Researcher: The target is the bacterial ribosomal silencing factor RsfS: MQGTELQQFVIDKLEDSKAQDIVSIDVRGKSNITDCMVICTGTSNRHLMSVAHNLVDDCREAGIMPLGVEGQGISDWIIVDLGELMVHVMQEDSRRMYELEKLWS

The starting minibinder is: LKKEVERILWYILANLNQAEKDAQYILDLIEENGGGEFGPYYDKLDEIRELAKESAFIAFDMIKELQ

Computed backbone of the complex, before any changes:
């Protein structure tokens, strides 16, 4: 699973976990590490952990092994790195502070 | 080289942000319990939190330069 199929798979799984304000950004030619950044919002630390955990589990069931899962724990920002797609699960405050979308606009 | 550096910087950023929030959590526990046994550590934990936050912004600045 790769390309637009992987992107849709990830978006569907984030929606299933009730992640909010899901945005996907084509970063080819800008990022050195990935083709797409997917950014979404969780409402609490526990919700962030649930979103990230569910995504990782669903990826593994589909034969997709994350390269890294970073920031787990008491956090307002978790990264799930799938290689050609990187997922940022953030609380509203951290999403607003870092303004990741503007890096690639 | 740029690919390896950028990927690791994203991981550094996420982990420093986690360290900041971990430190904040301990600070909140100390405040909720009126200082207690760990009250004397408050200033050091607050320093750790602040340094982790500042370091996260440094990592983010480097990531921005690489885009």
């Amino acid at each position: 699973m790769q390309g637009t199929e992987l992107q849709q798979f990830v978006i569907d799984k984030l929606e299933d976990s009730k992640a909010q304000d899901i945005v996907s950004i084509d970063v080819r030619g800008k990022s050195n590490i990935t083709d797409c950044m997917v950014i979404c919002t969780g409402t609490s630390n526990r919700h962030l952990m649930s979103v990230a955990h569910n995504l990782v589990d669903d990826c593994r069931e589909a034969g997709i092994m994350p390269l890294g899962v970073e920031g787990q724990g008491i956090s307002d920002w978790i990264i799930v790195d799938l290689g050609e797609l990187m997922v940022h699960v953030m609380q509203e405050d951290s999403r607003r502070m870092y303004e990741l979308e503007k890096l690639w606009s | 080289l740029k690919k390896e550096v950028e990927r690791i910087l994203w991981y550094i950023l996420a982990n420093l942000n986690q360290a900041e929030k971990d430190a904040q959590y301990i600070l909140d526990l100390i405040e909720e319990n009126g200082g207690g046994e760990f009250g004397p550590y408050y200033d050091k934990l607050d320093e750790i939190r602040e340094l982790a936050k500042e370091s996260a912004f440094i990592a983010f600045d480097m990531i921005k330069e690489l885009q």

Modeller: All structures and outcomes here come from computation rather than measurement.

Researcher: Is the binder mutation D61E bad news for binding?

Modeller: Neither good nor bad, by prediction. Position 61, on the binder's second helix, makes no lasting contact with the target as either aspartate or glutamate. The starting design remains the running best.

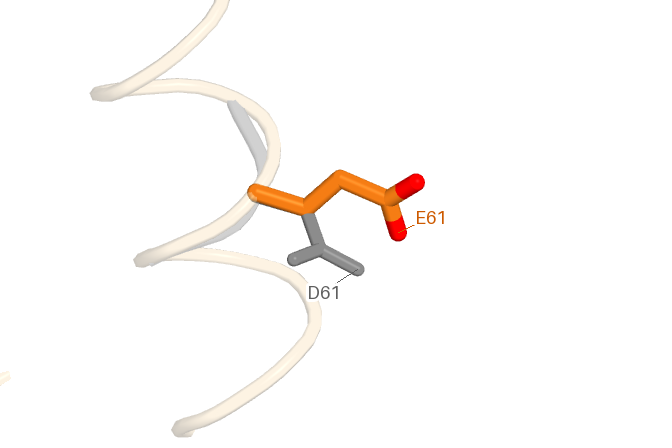
D61E, with the old side chain gray and the new one orange; target residues, blue in close-ups, are too distant to be drawn here. These views use one predicted model apiece and draw its polar contacts as dashes; the text counts only contacts that most of the models share.

Researcher: Evaluate E6D: better binder, worse binder, or equivalent?

Modeller: Equivalent, as modelled. E6, on the binder's first helix, hydrogen-bonds to target S31 and N32 and rests against I33. The shorter aspartate keeps the negative charge but only the I33 contact, suggesting those hydrogen bonds are dispensable. E6 stays.

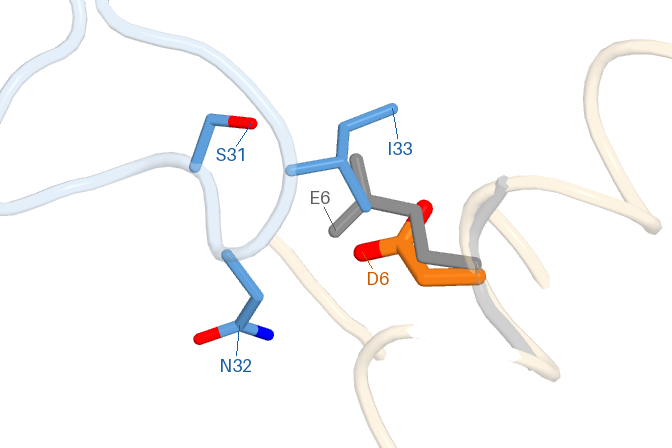
E6D beside target S31, N32 and I33.

Researcher: Do K21H and A23L together leave the target bound more firmly than the running best does?

Modeller: Yes, more firmly in the prediction, and both are carried forward. On the first helix, binder H21 lies against target I74, S75 and D76 as lysine did, but trades a salt bridge with D76 for a hydrogen bond. Binder position 23 has no steady target contact before or after. The contacts don't clearly explain the gain, and neither mutation can be credited alone.

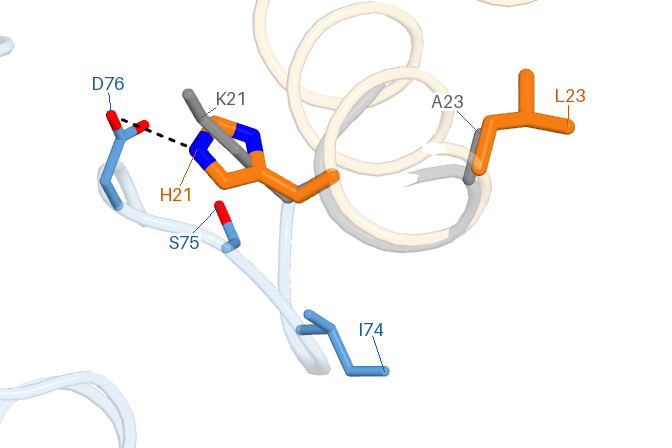
K21H and A23L, with target I74, S75 and D76.

Researcher: Is the effect of N17K with F57R on affinity positive, negative, or null?

Modeller: The predicted effect is null, so neither is kept. On the first helix, binder K17 replaces a hydrogen bond to target D76 with a salt bridge. On the second, binder F57 lay against target M97 and Y98, whereas arginine only grazes Y98. A gain and a loss may cancel, but this trial cannot separate them.

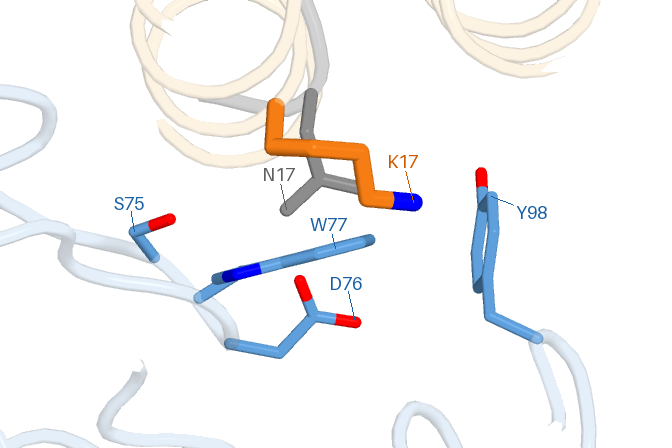
N17K beside target S75, D76, W77 and Y98.

Researcher: Is E6W with F57I bad news for binding?

Modeller: Yes, very bad news in the prediction. Binder W6 touches target I33, T34 and M37 but gives up glutamate's charge and hydrogen bonds, and neighbouring binder R7 loses its hold on target I33. Binder I57 makes neither of phenylalanine's contacts with target M97 and Y98. Either mutation, or both, could be responsible.

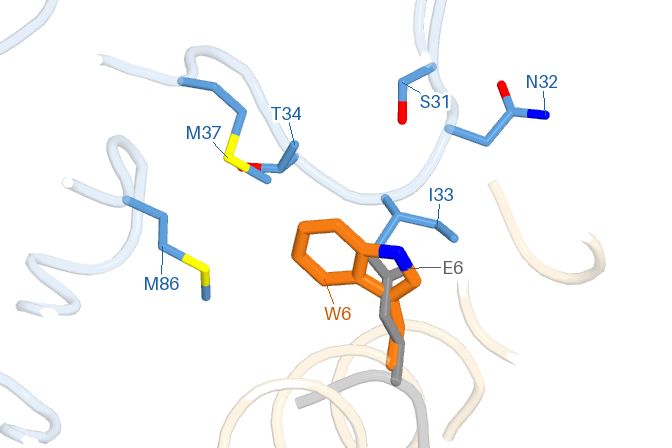
E6W with target S31, N32, I33, T34, M37 and M86.

Researcher: Evaluate L13H: better, worse, or equivalent?

Modeller: A worse binder, by prediction. L13, on the binder's first helix, nestles against target W77 and Y98, while histidine keeps only W77. Binder W10 and F60 also lose contact with target L100 and L103, respectively. This aromatic patch probably prefers a greasy side chain to a polar ring.

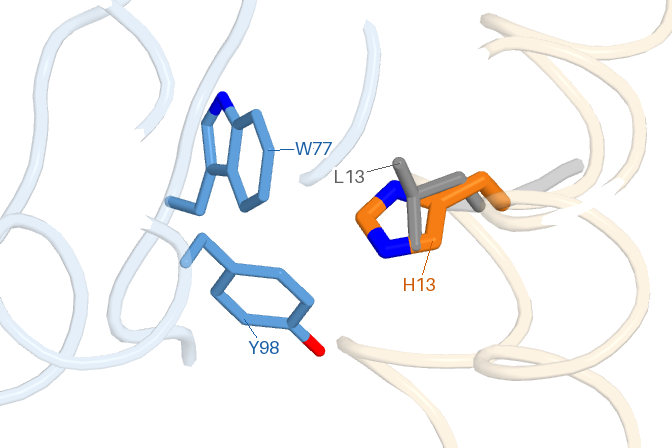
L13H beside target W77 and Y98.

Researcher: Does A14G leave the target bound more firmly than the running best does?

Modeller: No, far less firmly, as modelled. A14, on the binder's first helix, sets its methyl group against target E70 and I79, whereas glycine hardly reaches G71 and I79. Binder W10 loses target I79 and L100, and binder N15 loses its hydrogen bond to target E70. Glycine may both leave a gap and loosen the helix.

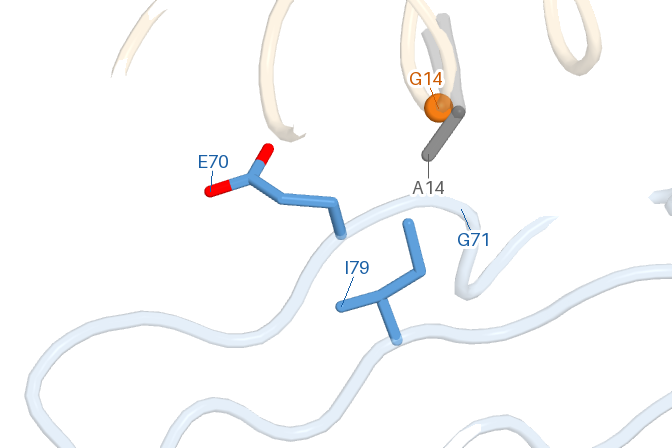
A14G with target E70, G71 and I79.

Researcher: Is the effect of N17R on affinity positive, negative, or null?

Modeller: Positive in the prediction, and it joins the running best. Where asparagine hydrogen-bonded to target D76, binder R17 forms a salt bridge and also lies against target W77 and Y98. Its long chain and flat, charged tip plausibly suit an acid beside aromatic rings. Binder H21 loses its hydrogen bond to D76, while binder N15 gains one to the backbone of target G71.

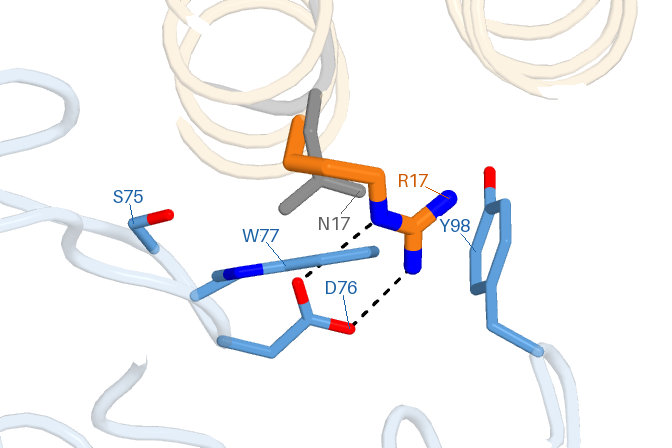
N17R beside target S75, D76, W77 and Y98.

Researcher: Is A14M bad news for binding?

Modeller: Yes, the predicted loss is large. Methionine keeps alanine's contacts with target E70 and I79 and adds W77. However, binder W10 loses target M37 and L100, and binder Y11 loses target G68. The longer side chain may prop the helix away from the target.

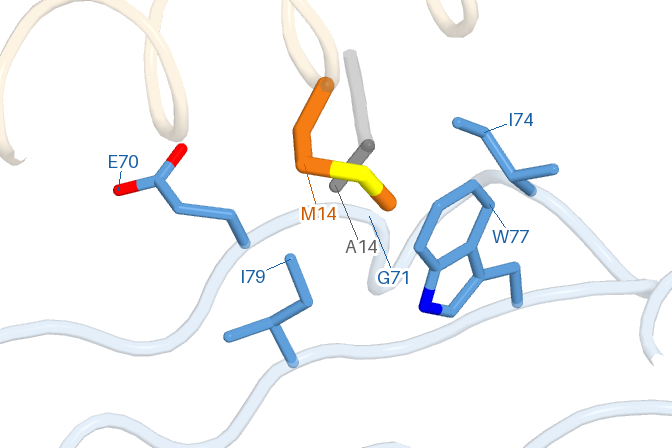
A14M with target E70, G71, I74, W77 and I79.

Researcher: Evaluate R7F with R17V: better, worse, or equivalent?

Modeller: A far worse binder, as computed. On the first helix, binder F7 still touches target I33 but lacks arginine's hydrogen bond to that backbone and its salt bridge with target D81. Binder V17 touches target D76 and W77, without the salt bridge or the Y98 contact. Removing two charge pairs is a likely cause, though each mutation's share is unknown.

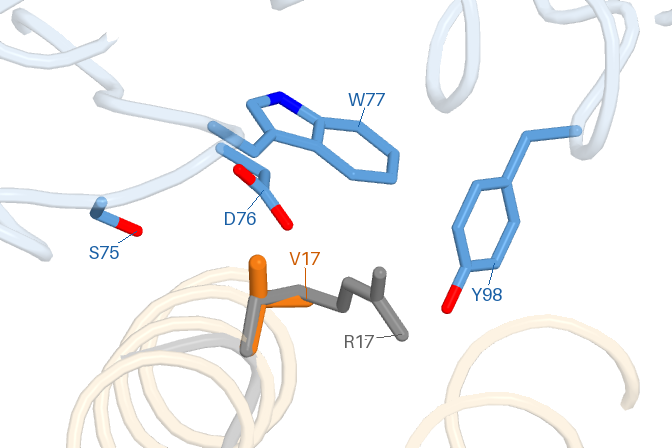
R17V beside target S75, D76, W77 and Y98.

Researcher: Does D22E leave the target bound more firmly than the running best does?

Modeller: Yes, more firmly by prediction, so it is carried forward. D22, on the binder's first helix, only brushes target I74, while glutamate settles against it. The charge is unchanged, so the extra methylene probably helps by reaching this hydrophobic loop residue.

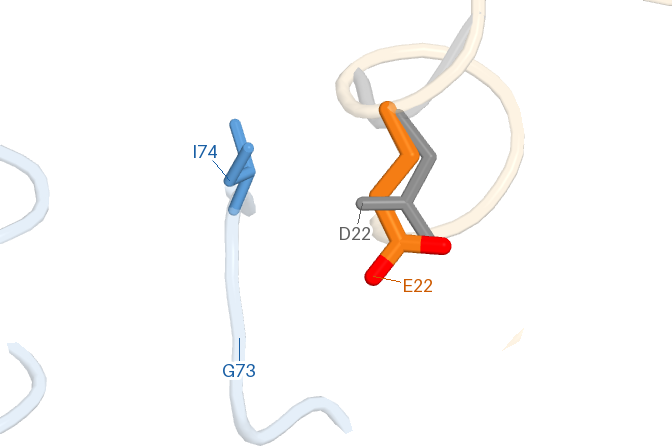
D22E beside target G73 and I74.

Researcher: Is the effect of E6N with Q67I on affinity positive, negative, or null?

Modeller: Negative, as modelled. Binder N6 keeps a hydrogen bond to target N32 and contact with I33, but loses the charge and the bonds to S31 and the N32 backbone. At the binder's tail, I67 touches target L103 and W104 but lacks glutamine's hydrogen bond to W104. Binder K2 and L66 also let go of target N32. The loss cannot be assigned to one mutation.

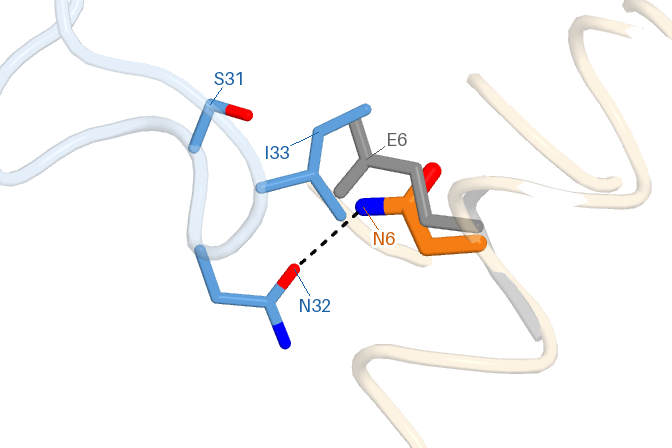
E6N beside target S31, N32 and I33.

Researcher: Is N15R bad news for binding?

Modeller: No, it is predicted to be neither good nor bad. N15, on the binder's first helix, hydrogen-bonds to target E70 and the G71 backbone. Arginine exchanges both bonds for a salt bridge with E70, apparently an even trade, and the running best keeps asparagine.

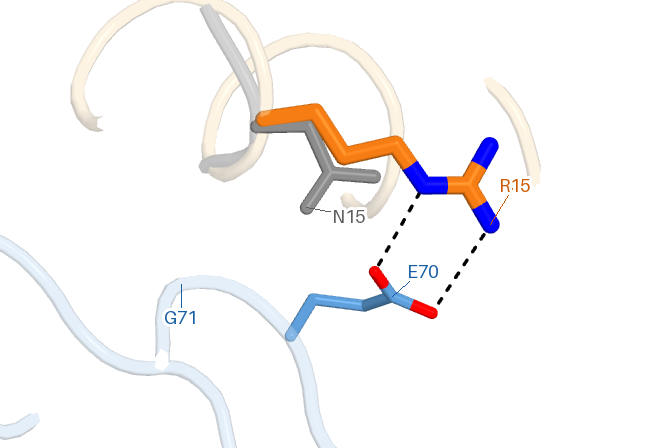
N15R beside target E70 and G71.

Researcher: Evaluate E6K: better, worse, or equivalent?

Modeller: A worse binder, by prediction. Lysine keeps a hydrogen bond to target N32 and contact with I33, but loses the bonds to S31 and the N32 backbone. Binder K2 and L66 lose target N32, and binder R7 no longer leans on target I33. Since aspartate shed the hydrogen bonds without penalty, the reversed charge or the disturbed neighbours seem likelier causes.

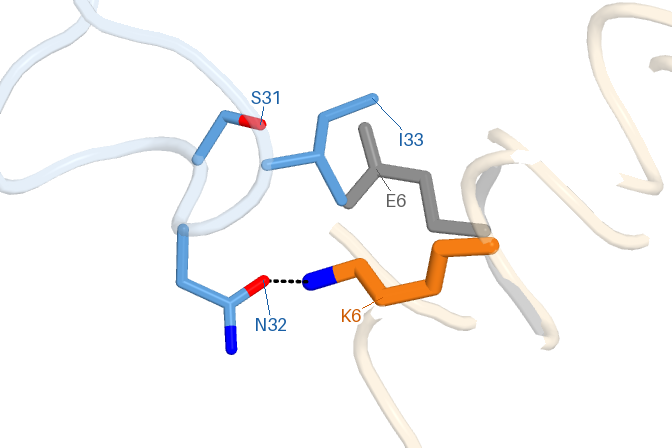
E6K beside target S31, N32 and I33.

Researcher: Does L66Q leave the target bound more firmly than the running best does?

Modeller: No, about as firmly in the prediction, so leucine stays. L66, ending the binder's second helix, hydrogen-bonds through its backbone to target N32. Glutamine only skims target K30 and N32, while binder E6 gains packing against target S31. The leucine side chain seems to contribute little to the interface.

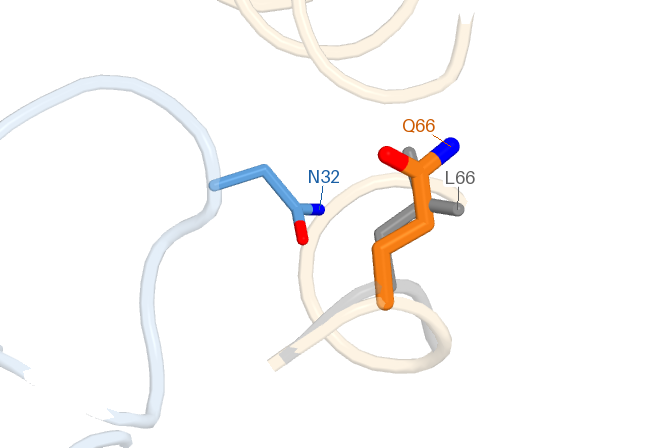
L66Q beside target N32.

Researcher: Is the effect of A14Y with Q67H on affinity positive, negative, or null?

Modeller: Strongly negative, as computed. Binder Y14 keeps target E70 and I79, adding I78 and a hydrogen bond to the G71 backbone. Yet binder Y11 and N15 lose target E70, and binder L13 loses target Y98. Binder H67 retains the contact with target L103 and the bond to W104, and adds packing against K30, S31 and W104. Crowding at position 14 would fit the methionine result, but this trial doesn't isolate it.

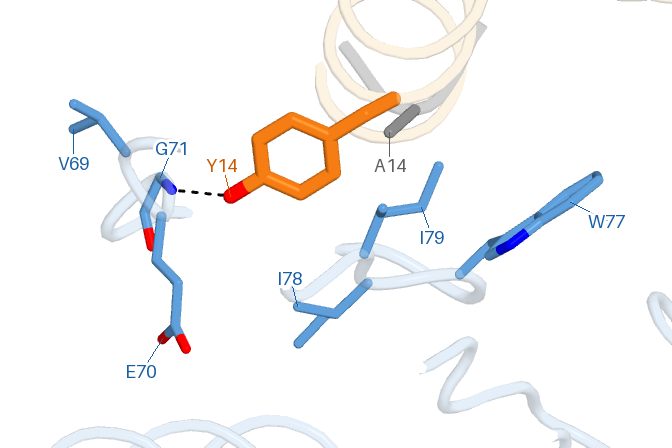
A14Y with target V69, E70, G71, W77, I78 and I79.

Researcher: Is W10L bad news for binding?

Modeller: Yes, very bad news for predicted binding. W10, on the binder's first helix, sits among target I33, M37, W77, I79, M86, H88, L100 and W104. Leucine no longer reaches M37, W77, L100 or W104, and binder E6 loses its hydrogen bonds to target S31 and N32. Leucine is hydrophobic too, but apparently too small to fill this pocket.

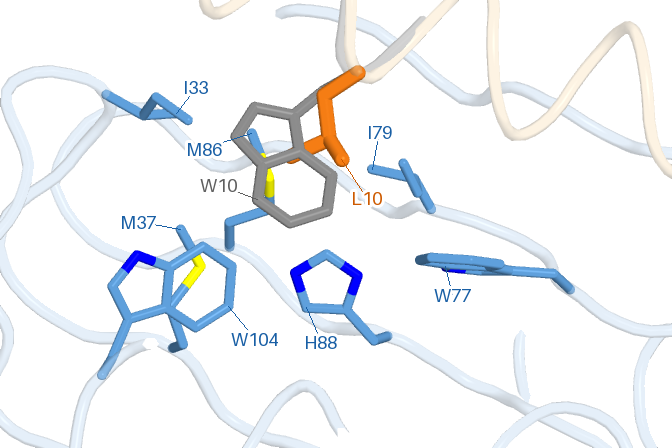
W10L among target I33, M37, W77, I79, M86, H88 and W104.

Researcher: Evaluate A14L: better, worse, or equivalent?

Modeller: A worse binder, as modelled. Leucine adds target W77 and I78 to alanine's contacts. In exchange, binder W10 loses target I79, binder Y11 loses target G68, and binder N15 loses its bond to target G71. As with methionine, extra bulk here seems to gain contacts at its neighbours' expense.

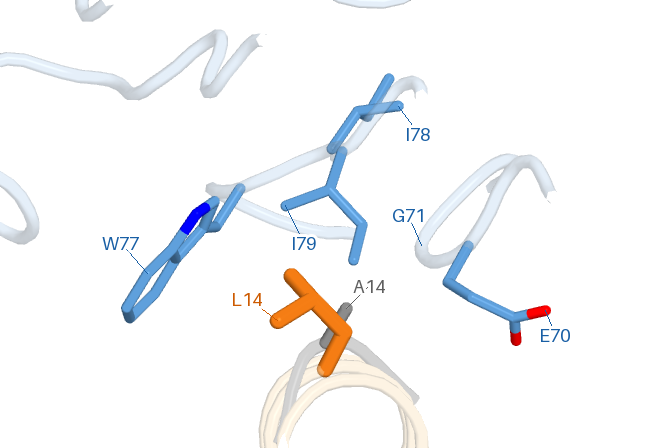
A14L with target E70, G71, W77, I78 and I79.

Researcher: Which design is best overall?

Modeller: The one carrying N17R, K21H, D22E and A23L. It is predicted to bind far better than the starting design, and its interface is modelled with confidence. Its sequence is: LKKEVERILWYILANLRQAEHELQYILDLIEENGGGEFGPYYDKLDEIRELAKESAFIAFDMIKELQ

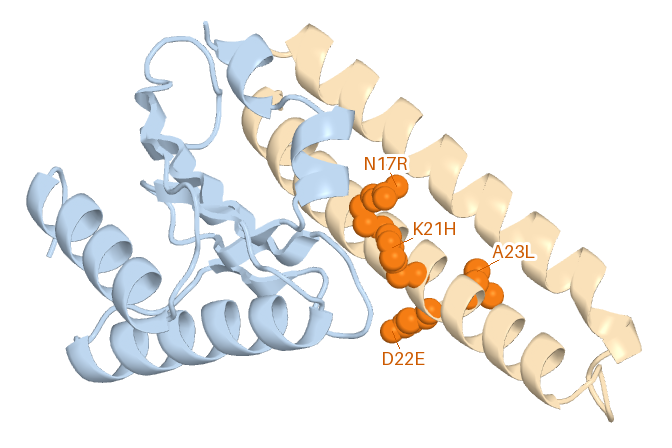
The whole final complex, with the target pale blue, the binder pale orange and the side chains that differ from the start as orange spheres.

Researcher: What does this target want from a binder?

Modeller: The predictions favor a closely fitted hydrophobic centre on the binder's first helix: tryptophan at 10 to fill the broad pocket, leucine at 13 against target W77 and Y98, and alanine at 14 against target E70 and I79.

Around that centre, they favor arginine at binder position 17, which pairs with target D76 and reaches the aromatic rings, and glutamate at 22, which reaches target I74. Binder H21 and L23 are supported only as a pair. Binder position 6 does best with an acid, either glutamate or aspartate. Binder R7 against target D81, F57 against target M97 and Y98, and Q67 against target W104 are reasonable to keep, though none is changed alone. The binder tolerates D61E, N15R and L66Q without benefit.

The predictions argue against shrinking W10 to leucine, putting histidine at 13 or lysine at 6, removing the arginines at 7 and 17 together, and giving position 14 either glycine or a bulky side chain.